# Reviewing a nanobody against Immunity protein 35

Target, Immunity protein 35 from Thermomonosporaceae: MPDRRSGRHTGRAWDAPRETDTRRAQVWALAQVLKAHGYGVEVAESEPLLVVAVSSGSPVQVRCDYRQDCGGEPWFFLTGGGPLAAADGDHLQDAVVAVKGALARRG

Starting nanobody (VHH): EVQLVESGGGLVQPGRSLTLSCAASGFPVILLIMGWYRQAPGKQRELVAAINPFGTDYADSVKGRFTISRDNAKNSIYLQMNSLRPEDTALYYCAAKRFTRPERVYWGQGTQVTVSS

Modelled complex:
């Protein structure tokens, strides 16, 4: 082995999450709350991205990424647009409100 | 802050079943990495089962007998313990950590499980 620490134990449910697992978990949680509000939502298989279906017009895409002007904390963003809400579990309802607002502006 | 309260422990005969519950407050369980640990007298605390949004894992000693599950509506996790053996006797703890701060582990106070004739 060229590197004595190249592989920590991986994939265990209790182990420290991989970087993308954090963002994917946030998107998954937002998708569940949006679905509970009656939206059609699809979550990307391996990316921290969801798509909200609309009855007319282009669908809304939301990603979870790190916001550099907020200390690198995870946030929800419109794909190709600005921040919607913090992705920290405490602001899921704020995120829903922001997605509703984005949908209304498109319509 | 995340707070965890276990319940469901007790005295049971070998071969019987018991269900432990852990109610979380202060954070949604859908965003937690959670697990059950146990500690018998004189032994180190060991991870028994774990759950996160993406899957579950079990210690080899309980695989096939114990099942961990999550109920998002009740903000709780459970440990279904079947075919209990005397060596399962221990103080069982619910544990949780957040994806964004996995170094901070929150613990419950524990619930005793005693398996004896």
């Amino acid at each position: 082995m060229p590197d004595r620490r190249s592989g920590r134990h991986t994939g265990r449910a209790w182990d420290a999450p991989r970087e993308t697992d954090t963002r994917r978990a946030q998107v998954w949680a937002l998708a569940q709350v949006l679905k509970a509000h009656g939206y059609g939502v699809e979550v990307a298989e391996s990316e921290p991205l969801l798509v909200v279906a609309v009855s007319s017009g282009s669908p809304v895409q939301v990603r979870c990424d790190y916001r550099q002007d907020c200390g690198g904390e995870p946030w929800f963003f419109l794909t190709g647009g600005g921040p919607l809400a913090a992705a920290d579990g405490d602001h899921l309802q704020d995120a829903v409100v922001a997605v509703k607002g984005a949908l209304a502006r498109r319509g | 802050e995340v707070q965890l309260v276990e319940s469901g422990g007790g005295l049971v005969q070998p071969g019987r079943s018991l269900t432990l519950s852990c109610a979380a407050s202060g954070f949604p369980v859908i965003l937690l990495i959670m697990g059950w640990y146990r500690q018998a007298p004189g032994k180190q605390r060991e991870l028994v089962a774990a759950i996160n949004p993406f899957g579950t894992d079990y210690a080899d000693s309980v695989k096939g007998r114990f099942t961990i599950s999550r109920d998002n509506a009740k903000n709780s996790i459970y440990l279904q313990m079947n075919s209990l053996r005397p060596e399962d006797t221990a103080l069982y703890y619910c544990a949780a950590k957040r994806f964004t701060r996995p170094e901070r582990v929150y613990w419950g106070q524990g619930t005793q499980v005693t398996v004896s004739s």

The site spanned a target loop from R12 to P17, a helical face from D21 to Q32, and a second loop around D88. The target's W14 lay among framework and CDR side chains of the binder, while all three CDRs met the helix. Numbering is sequential along each chain and follows no antibody scheme.

Nothing here was measured: both the structures and the effects on binding were computed. Each step modified the current lead, the best design up to that point.

## 1. I30→M + L31→H

In CDR1, I30 rested against the target's W28, A29 and Q32, and L31 against its A25, Q26, A29 and G89. Following I30→M + L31→H, the complex was predicted to be less stable, and the starting design stayed. No reliable binding geometry emerged. Polar histidine may have suited the alanine-rich helix face poorly, but this step did not separate the substitutions.

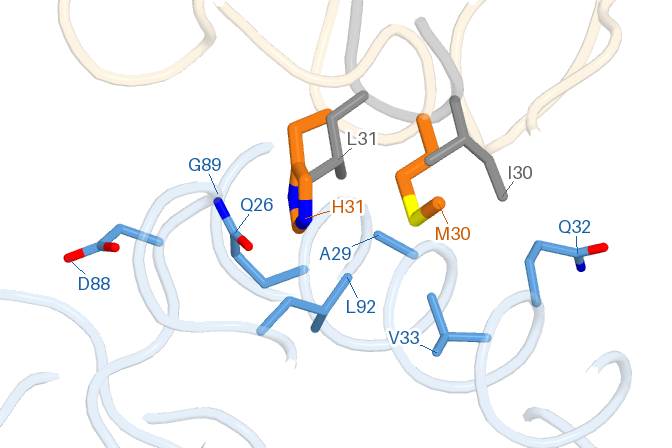
I30→M + L31→H near target Q26, A29, Q32 and G89, with old side chains gray, new ones orange and target residues blue. Only one of the repeated predictions is pictured each time, with dashes for its possible hydrogen bonds; only those that persist from model to model count as bonds in the text.

## 2. I33→M

CDR1 residue I33 touched the target's W14 and P17. In the I33→M variant, the binder's predicted hold was essentially unchanged, so isoleucine stayed. Methionine kept only P17. Elsewhere, binder R98 gained a salt bridge to target D90, while binder D57 and P102 lost packing against the W14 loop, changes that may have offset each other.

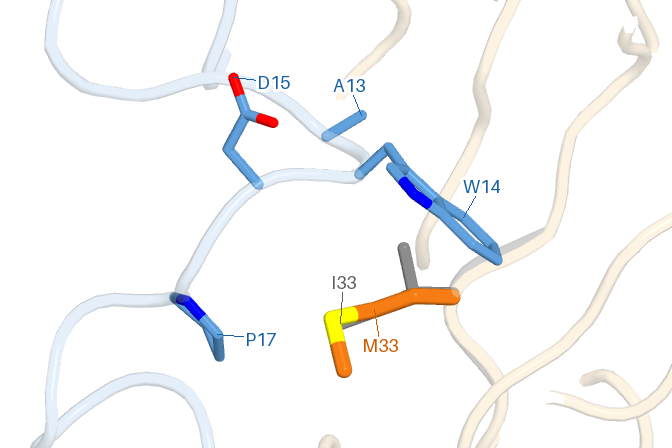
I33→M beside target A13, W14, D15 and P17.

## 3. T56→Q + R98→K

T56 in CDR2 grazed target A13, and R98 in CDR3 hydrogen-bonded to the backbone of target D88. The thing to know about T56→Q + R98→K was that it strengthened the modelled interaction, making this the current lead. Q56 still only grazed A13, K98 had no lasting partner, and binder F27 lost target G89. These contacts did not explain the gain.

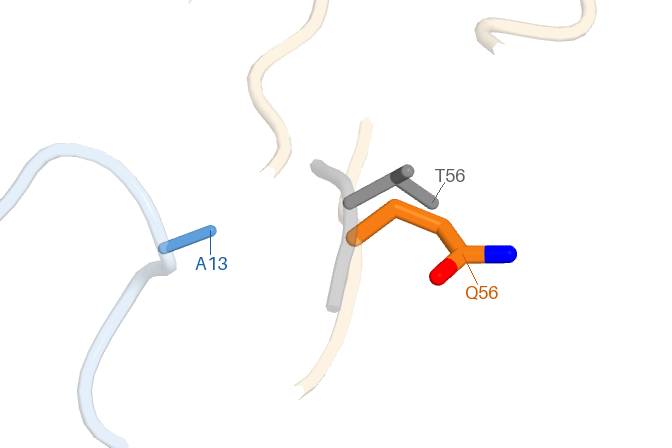
T56→Q beside target A13.

## 4. T100→H + R104→K

In CDR3, T100 brushed target T22, and R104 had no consistent target contact. With T100→H + R104→K in place, the current lead was predicted to be outperformed, and both were carried forward.

H100 lay against target D88 and hydrogen-bonded to D90, while K104 remained unengaged. The binder shifted: its F27 reached target G89 and D90 and its P28 reached L92, while its I33 left P17 and its F54 left D21 and R24. Histidine plausibly suited the acidic loop, although neither substitution was tested alone.

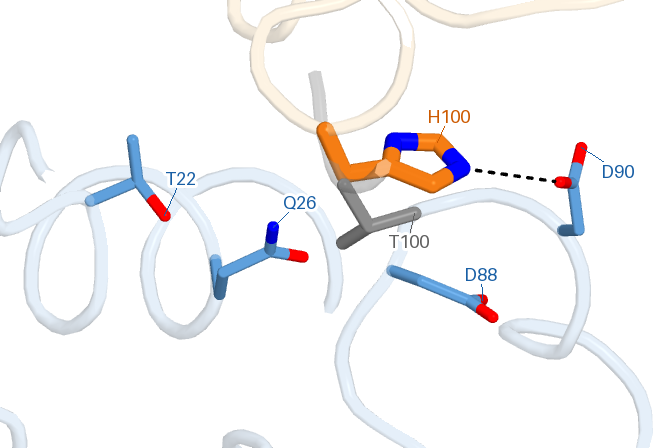
T100→H among target T22, Q26, D88 and D90.

## 5. N52→G + F99→Y

N52 in CDR2 touched target A13 and hydrogen-bonded to its backbone, while F99 in CDR3 now met target A16, T20 and T22. N52→G + F99→Y was evaluated for its predicted effect on binding, and the call was strongly unfavorable. The variant could not be placed reliably and was dropped. Glycine removed a hydrogen-bonding side chain and tyrosine added a hydroxyl, either of which could have been responsible.

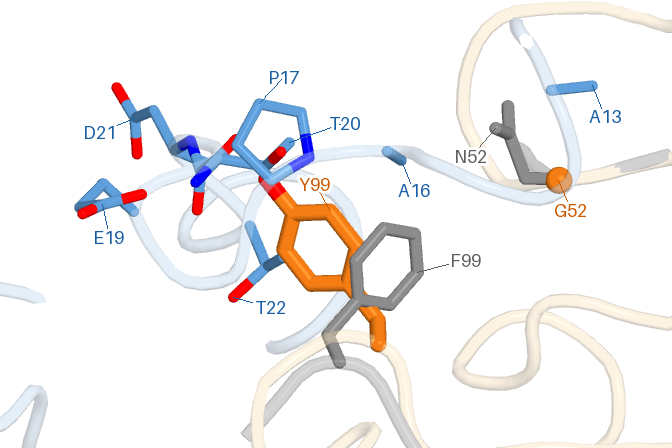
N52→G + F99→Y laid onto the earlier design's pose, near target A13, A16, T20 and T22.

## 6. A50→G

The methyl group of A50, in CDR2, sat against target A13 and W14. Following A50→G, the computed complex was far less stable, and alanine was retained. Glycine lost W14 and scarcely reached A13. Binder I33 and F54 recovered some earlier contacts as F27 and P28 drew away from target D90 and L92. The methyl probably filled a space beside the tryptophan, and glycine may also have loosened the backbone.

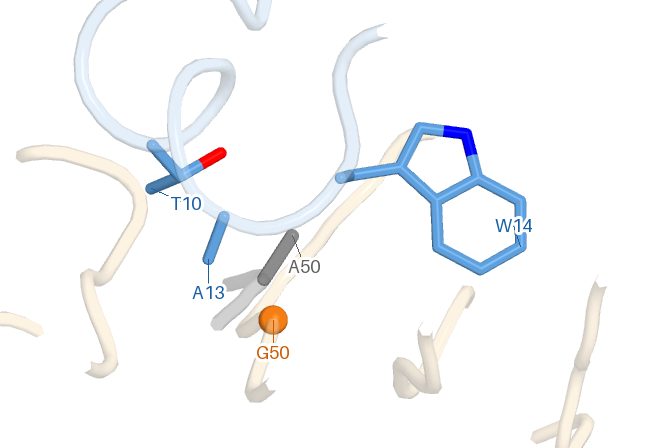
A50→G beside target T10, A13 and W14.

## 7. I30→T + F54→R

Binder I30 contacted target W28 and A29, and F54 in CDR2 contacted target T20. In the I30→T + F54→R variant, the predicted hold was much weaker, and neither was kept. T30 only skimmed A29, and R54 found no stable partner. Both exchanged a hydrophobic side chain for a more polar one, so lost packing was the likely cost, in unknown shares.

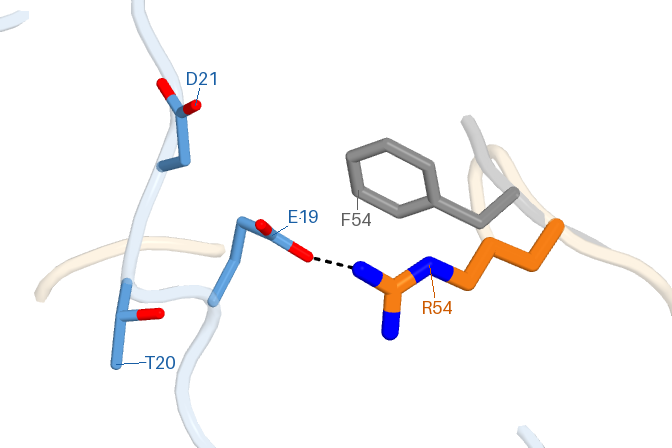
F54→R near target E19, T20 and D21.

## 8. F99→I

Binder F99 lay against target A16, T20 and T22. The main point about F99→I was that it greatly strengthened the predicted interaction, and it entered the current lead.

I99 nestled against target P17 and T22. Binder F27 gained target D88, P53 gained W28 and F54 gained P17, while contacts with target D90, L92 and T20 lapsed. A smaller, branched, still hydrophobic side chain apparently fitted the junction of loop and helix better, letting neighboring binder loops settle.

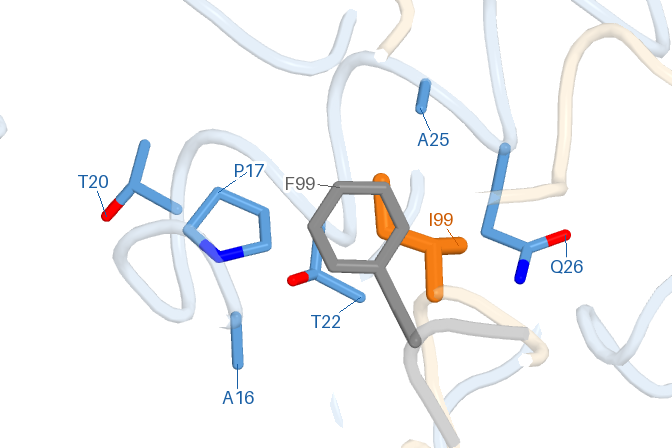
F99→I among target A16, P17, T20 and T22.

## 9. L31→T

Binder L31 covered target A25, Q26 and A29. Had L31→T gone ahead, it would have replaced the better predicted binder, so leucine stayed. Threonine held A25 and Q26 but lost A29, and new contacts from binder F27 and P28 to target D90 and G89 did not compensate. The shorter, polar side chain probably covered too little of the helix.

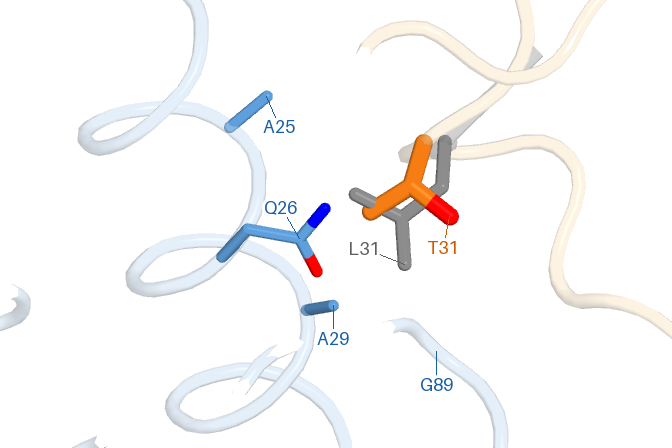
L31→T facing target A25, Q26, A29 and G89.

## 10. G35→W + A96→Y

G35 in CDR1 and A96 in CDR3 each made only marginal contact with target W14. When G35→W + A96→Y was assessed, the prediction for binding was strongly unfavorable, and the pair was discarded. The binder moved, leaving W35 brushing target R4 and Y96 unengaged. Binder D57 picked up W14, but Y37 lost its packing and hydrogen bond there, and N52 lost its bond to target A13. The added bulk likely disrupted the tryptophan's pocket.

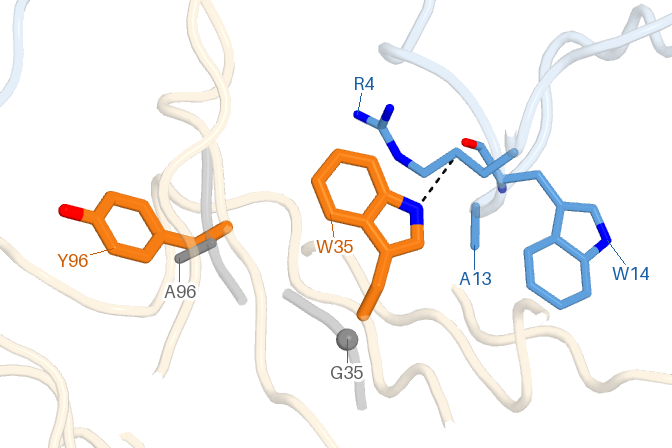
G35→W + A96→Y with target R4, A13 and W14.

## 11. I33→M

In the current lead, I33 touched only target W14. Following I33→M, the complex was predicted to be about equally stable, and the substitution was not adopted. Methionine reached target W14, D15 and A16, while binder D57 and P102 lost packing against A13 and A16. As in step 2, the position seemed to accept either hydrophobic side chain.

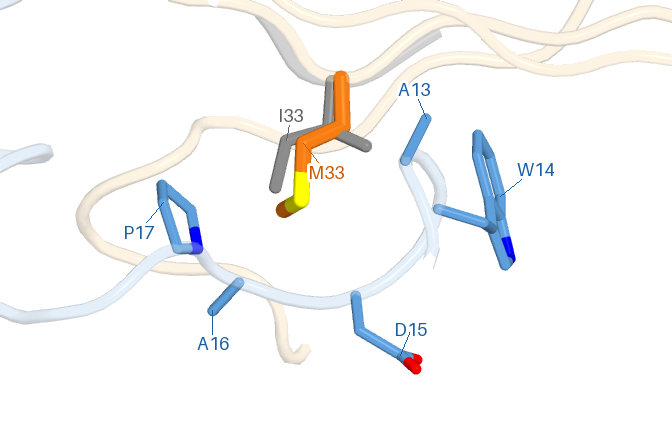
I33→M alongside target W14, D15, A16 and P17.

## 12. N52→Q

Binder N52 lay against target A13 and hydrogen-bonded to its backbone. In the N52→Q variant, the modelled hold was weaker, so asparagine stayed. Glutamine preserved those contacts and added a bond to the backbone of target D15, but binder P53 lost target W28 and F54 lost P17. The longer side chain may have displaced CDR2, costing more in packing than the bond returned.

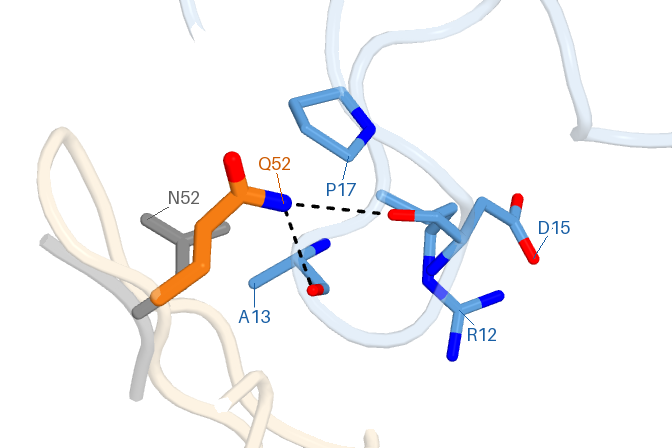
N52→Q near target R12, A13, D15 and P17.

## 13. I99→T + H100→S

Binder I99 contacted target P17 and T22, and H100 leaned on target D88. What mattered about I99→T + H100→S was that it sharply weakened the predicted interaction, and it was rejected. T99 barely reached T22, S100 had no persistent contact, and binder P102 lost target A16. Together, the small polar side chains probably offered too little packing surface.

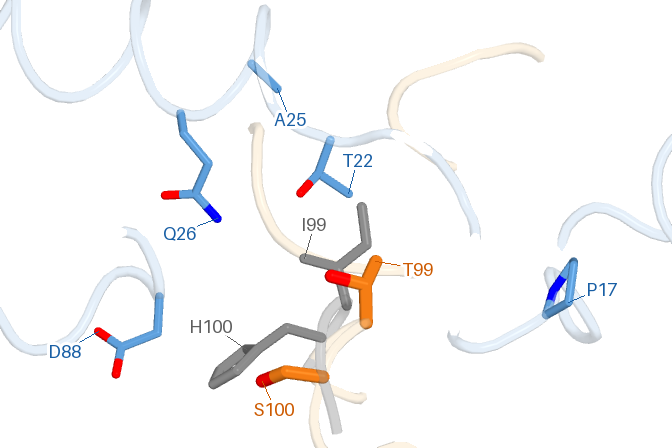
I99→T + H100→S near target P17, T22 and D88.

## 14. L31→T + A95→E

Binder L31 met target A25, Q26 and A29, while A95 in CDR3 touched target W14. Set against L31→T + A95→E, the current lead remained by far the better predicted binder. The variant had no dependable placement. Since L31→T alone had done less harm to the same lead, glutamate probably added to the loss by putting a charge into the snug pocket around W14.

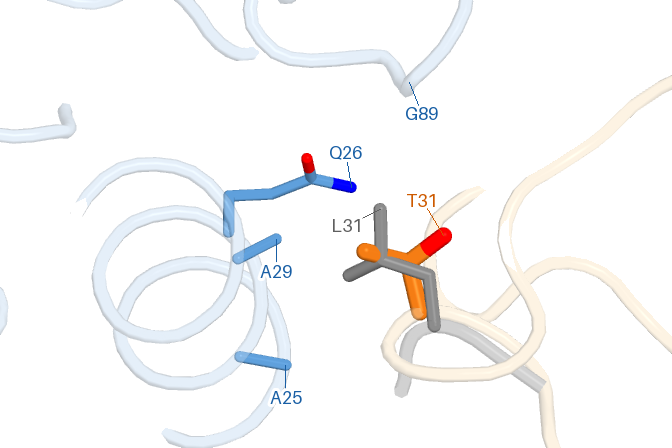
L31→T beside target A25, Q26, A29 and G89.

## 15. A96→L + K97→L

Binder A96 was at the fringe of target W14, whereas K97 lay along it and hydrogen-bonded to its backbone. A96→L + K97→L was evaluated, and the computed effect on binding was strongly unfavorable. Neither was kept, and no trustworthy pose resulted. Leucine could not supply lysine's side-chain hydrogen bonding, though crowding at position 96 was also a possible cause.

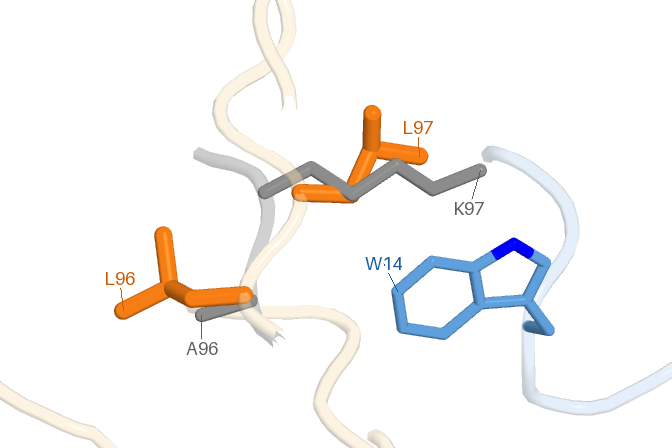
A96→L + K97→L laid onto the earlier design's pose, beside target W14.

## 16. L31→H

Binder L31 still covered target A25, Q26 and A29. Following L31→H, the complex was predicted to be far less stable, and leucine stayed. As in step 1, the binding geometry was uncertain, but here histidine alone was enough. Together with the threonine result, this suggested that the helix face preferred a nonpolar side chain of leucine's reach.

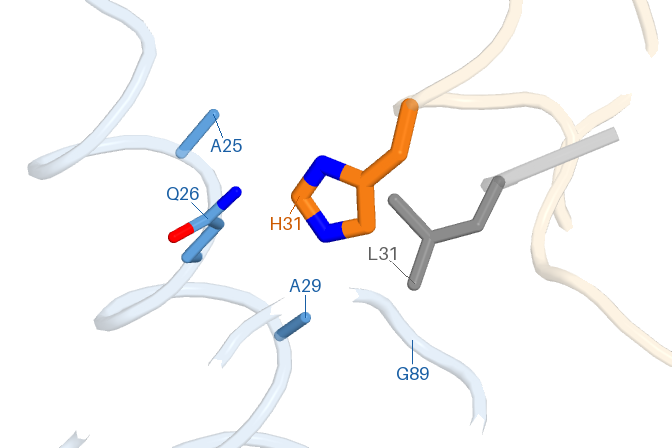
L31→H facing target A25, Q26, A29 and G89.

## 17. K97→E

Binder K97 engaged target W14 through packing and a backbone hydrogen bond. In the K97→E variant, the expected hold was much weaker, so lysine was retained. Glutamate only grazed target W14 and R18. The pose changed, separating binder N52 from target A13 and binder F27 from target D88. A carboxylate cannot donate a hydrogen bond as lysine does, which may have released the target loop.

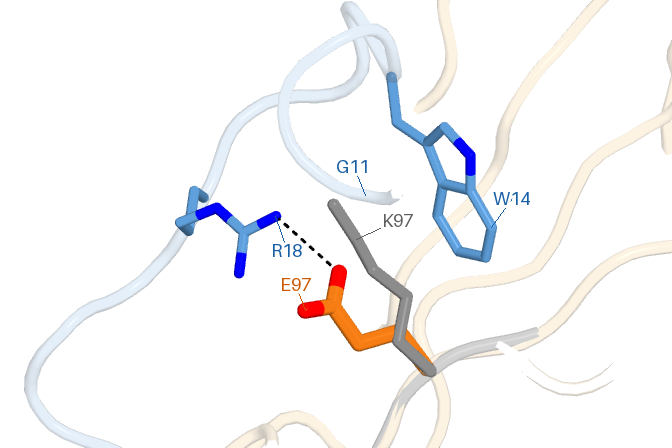
K97→E with the old binder laid onto the new pose, near target G11, W14 and R18.

## 18. H100→Y

Binder H100 rested against target D88. The thing to know about H100→Y was that it weakened the predicted interaction, and histidine stayed. Tyrosine left D88 to hydrogen-bond with target E73 and touch P74, while binder P102 lost target A16. The larger ring apparently traded useful contacts for less valuable ones.

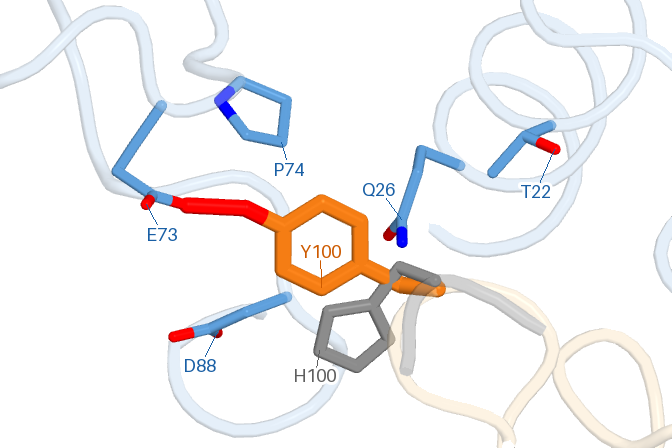
H100→Y among target T22, E73, P74 and D88.

## The resulting design and what the target wants

The best design came from step 8 and carried T56→Q + R98→K + F99→I + T100→H + R104→K. It was predicted to bind far better than the start, with a confidently modelled interface.

Final nanobody: EVQLVESGGGLVQPGRSLTLSCAASGFPVILLIMGWYRQAPGKQRELVAAINPFGQDYADSVKGRFTISRDNAKNSIYLQMNSLRPEDTALYYCAAKKIHRPEKVYWGQGTQVTVSS

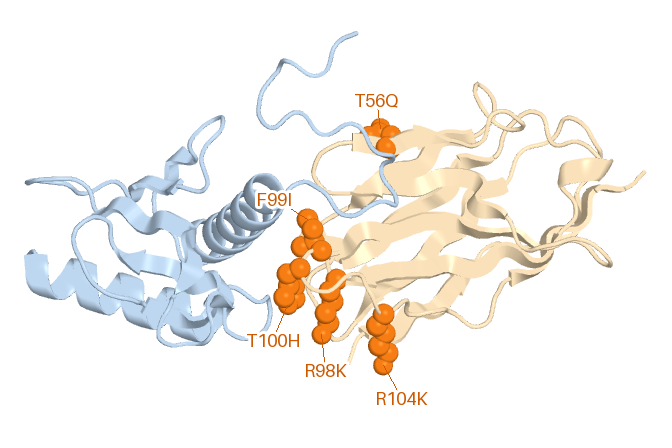
The whole final complex, with the target pale blue, the binder pale orange and side chains that differ from the start as orange spheres.

The predictions favored a close-fitting pocket for target W14, lined by binder I33, Y37, L47, A50, A95, K97 and V105. Alanine was preferred to glycine at 50 and lysine to glutamate at 97, while 33 accepted isoleucine or methionine. Beside the pocket, binder N52 and D57 held the backbone of target A13, with asparagine preferred to the longer glutamine at 52.

Along the target helix, the predictions favored hydrophobic binder residues, most clearly leucine at 31 and isoleucine at 99. Support for I30 and F54 came only from paired substitutions. Near target D88, histidine at binder position 100 did better than tyrosine. Binder R101 formed a salt bridge with target E73 in the final model, but was never varied.

The predictions argued against adding bulk or negative charge around the W14 pocket and against polar replacements facing the helix. They also favored preserving existing packing over gaining a hydrogen bond at its expense.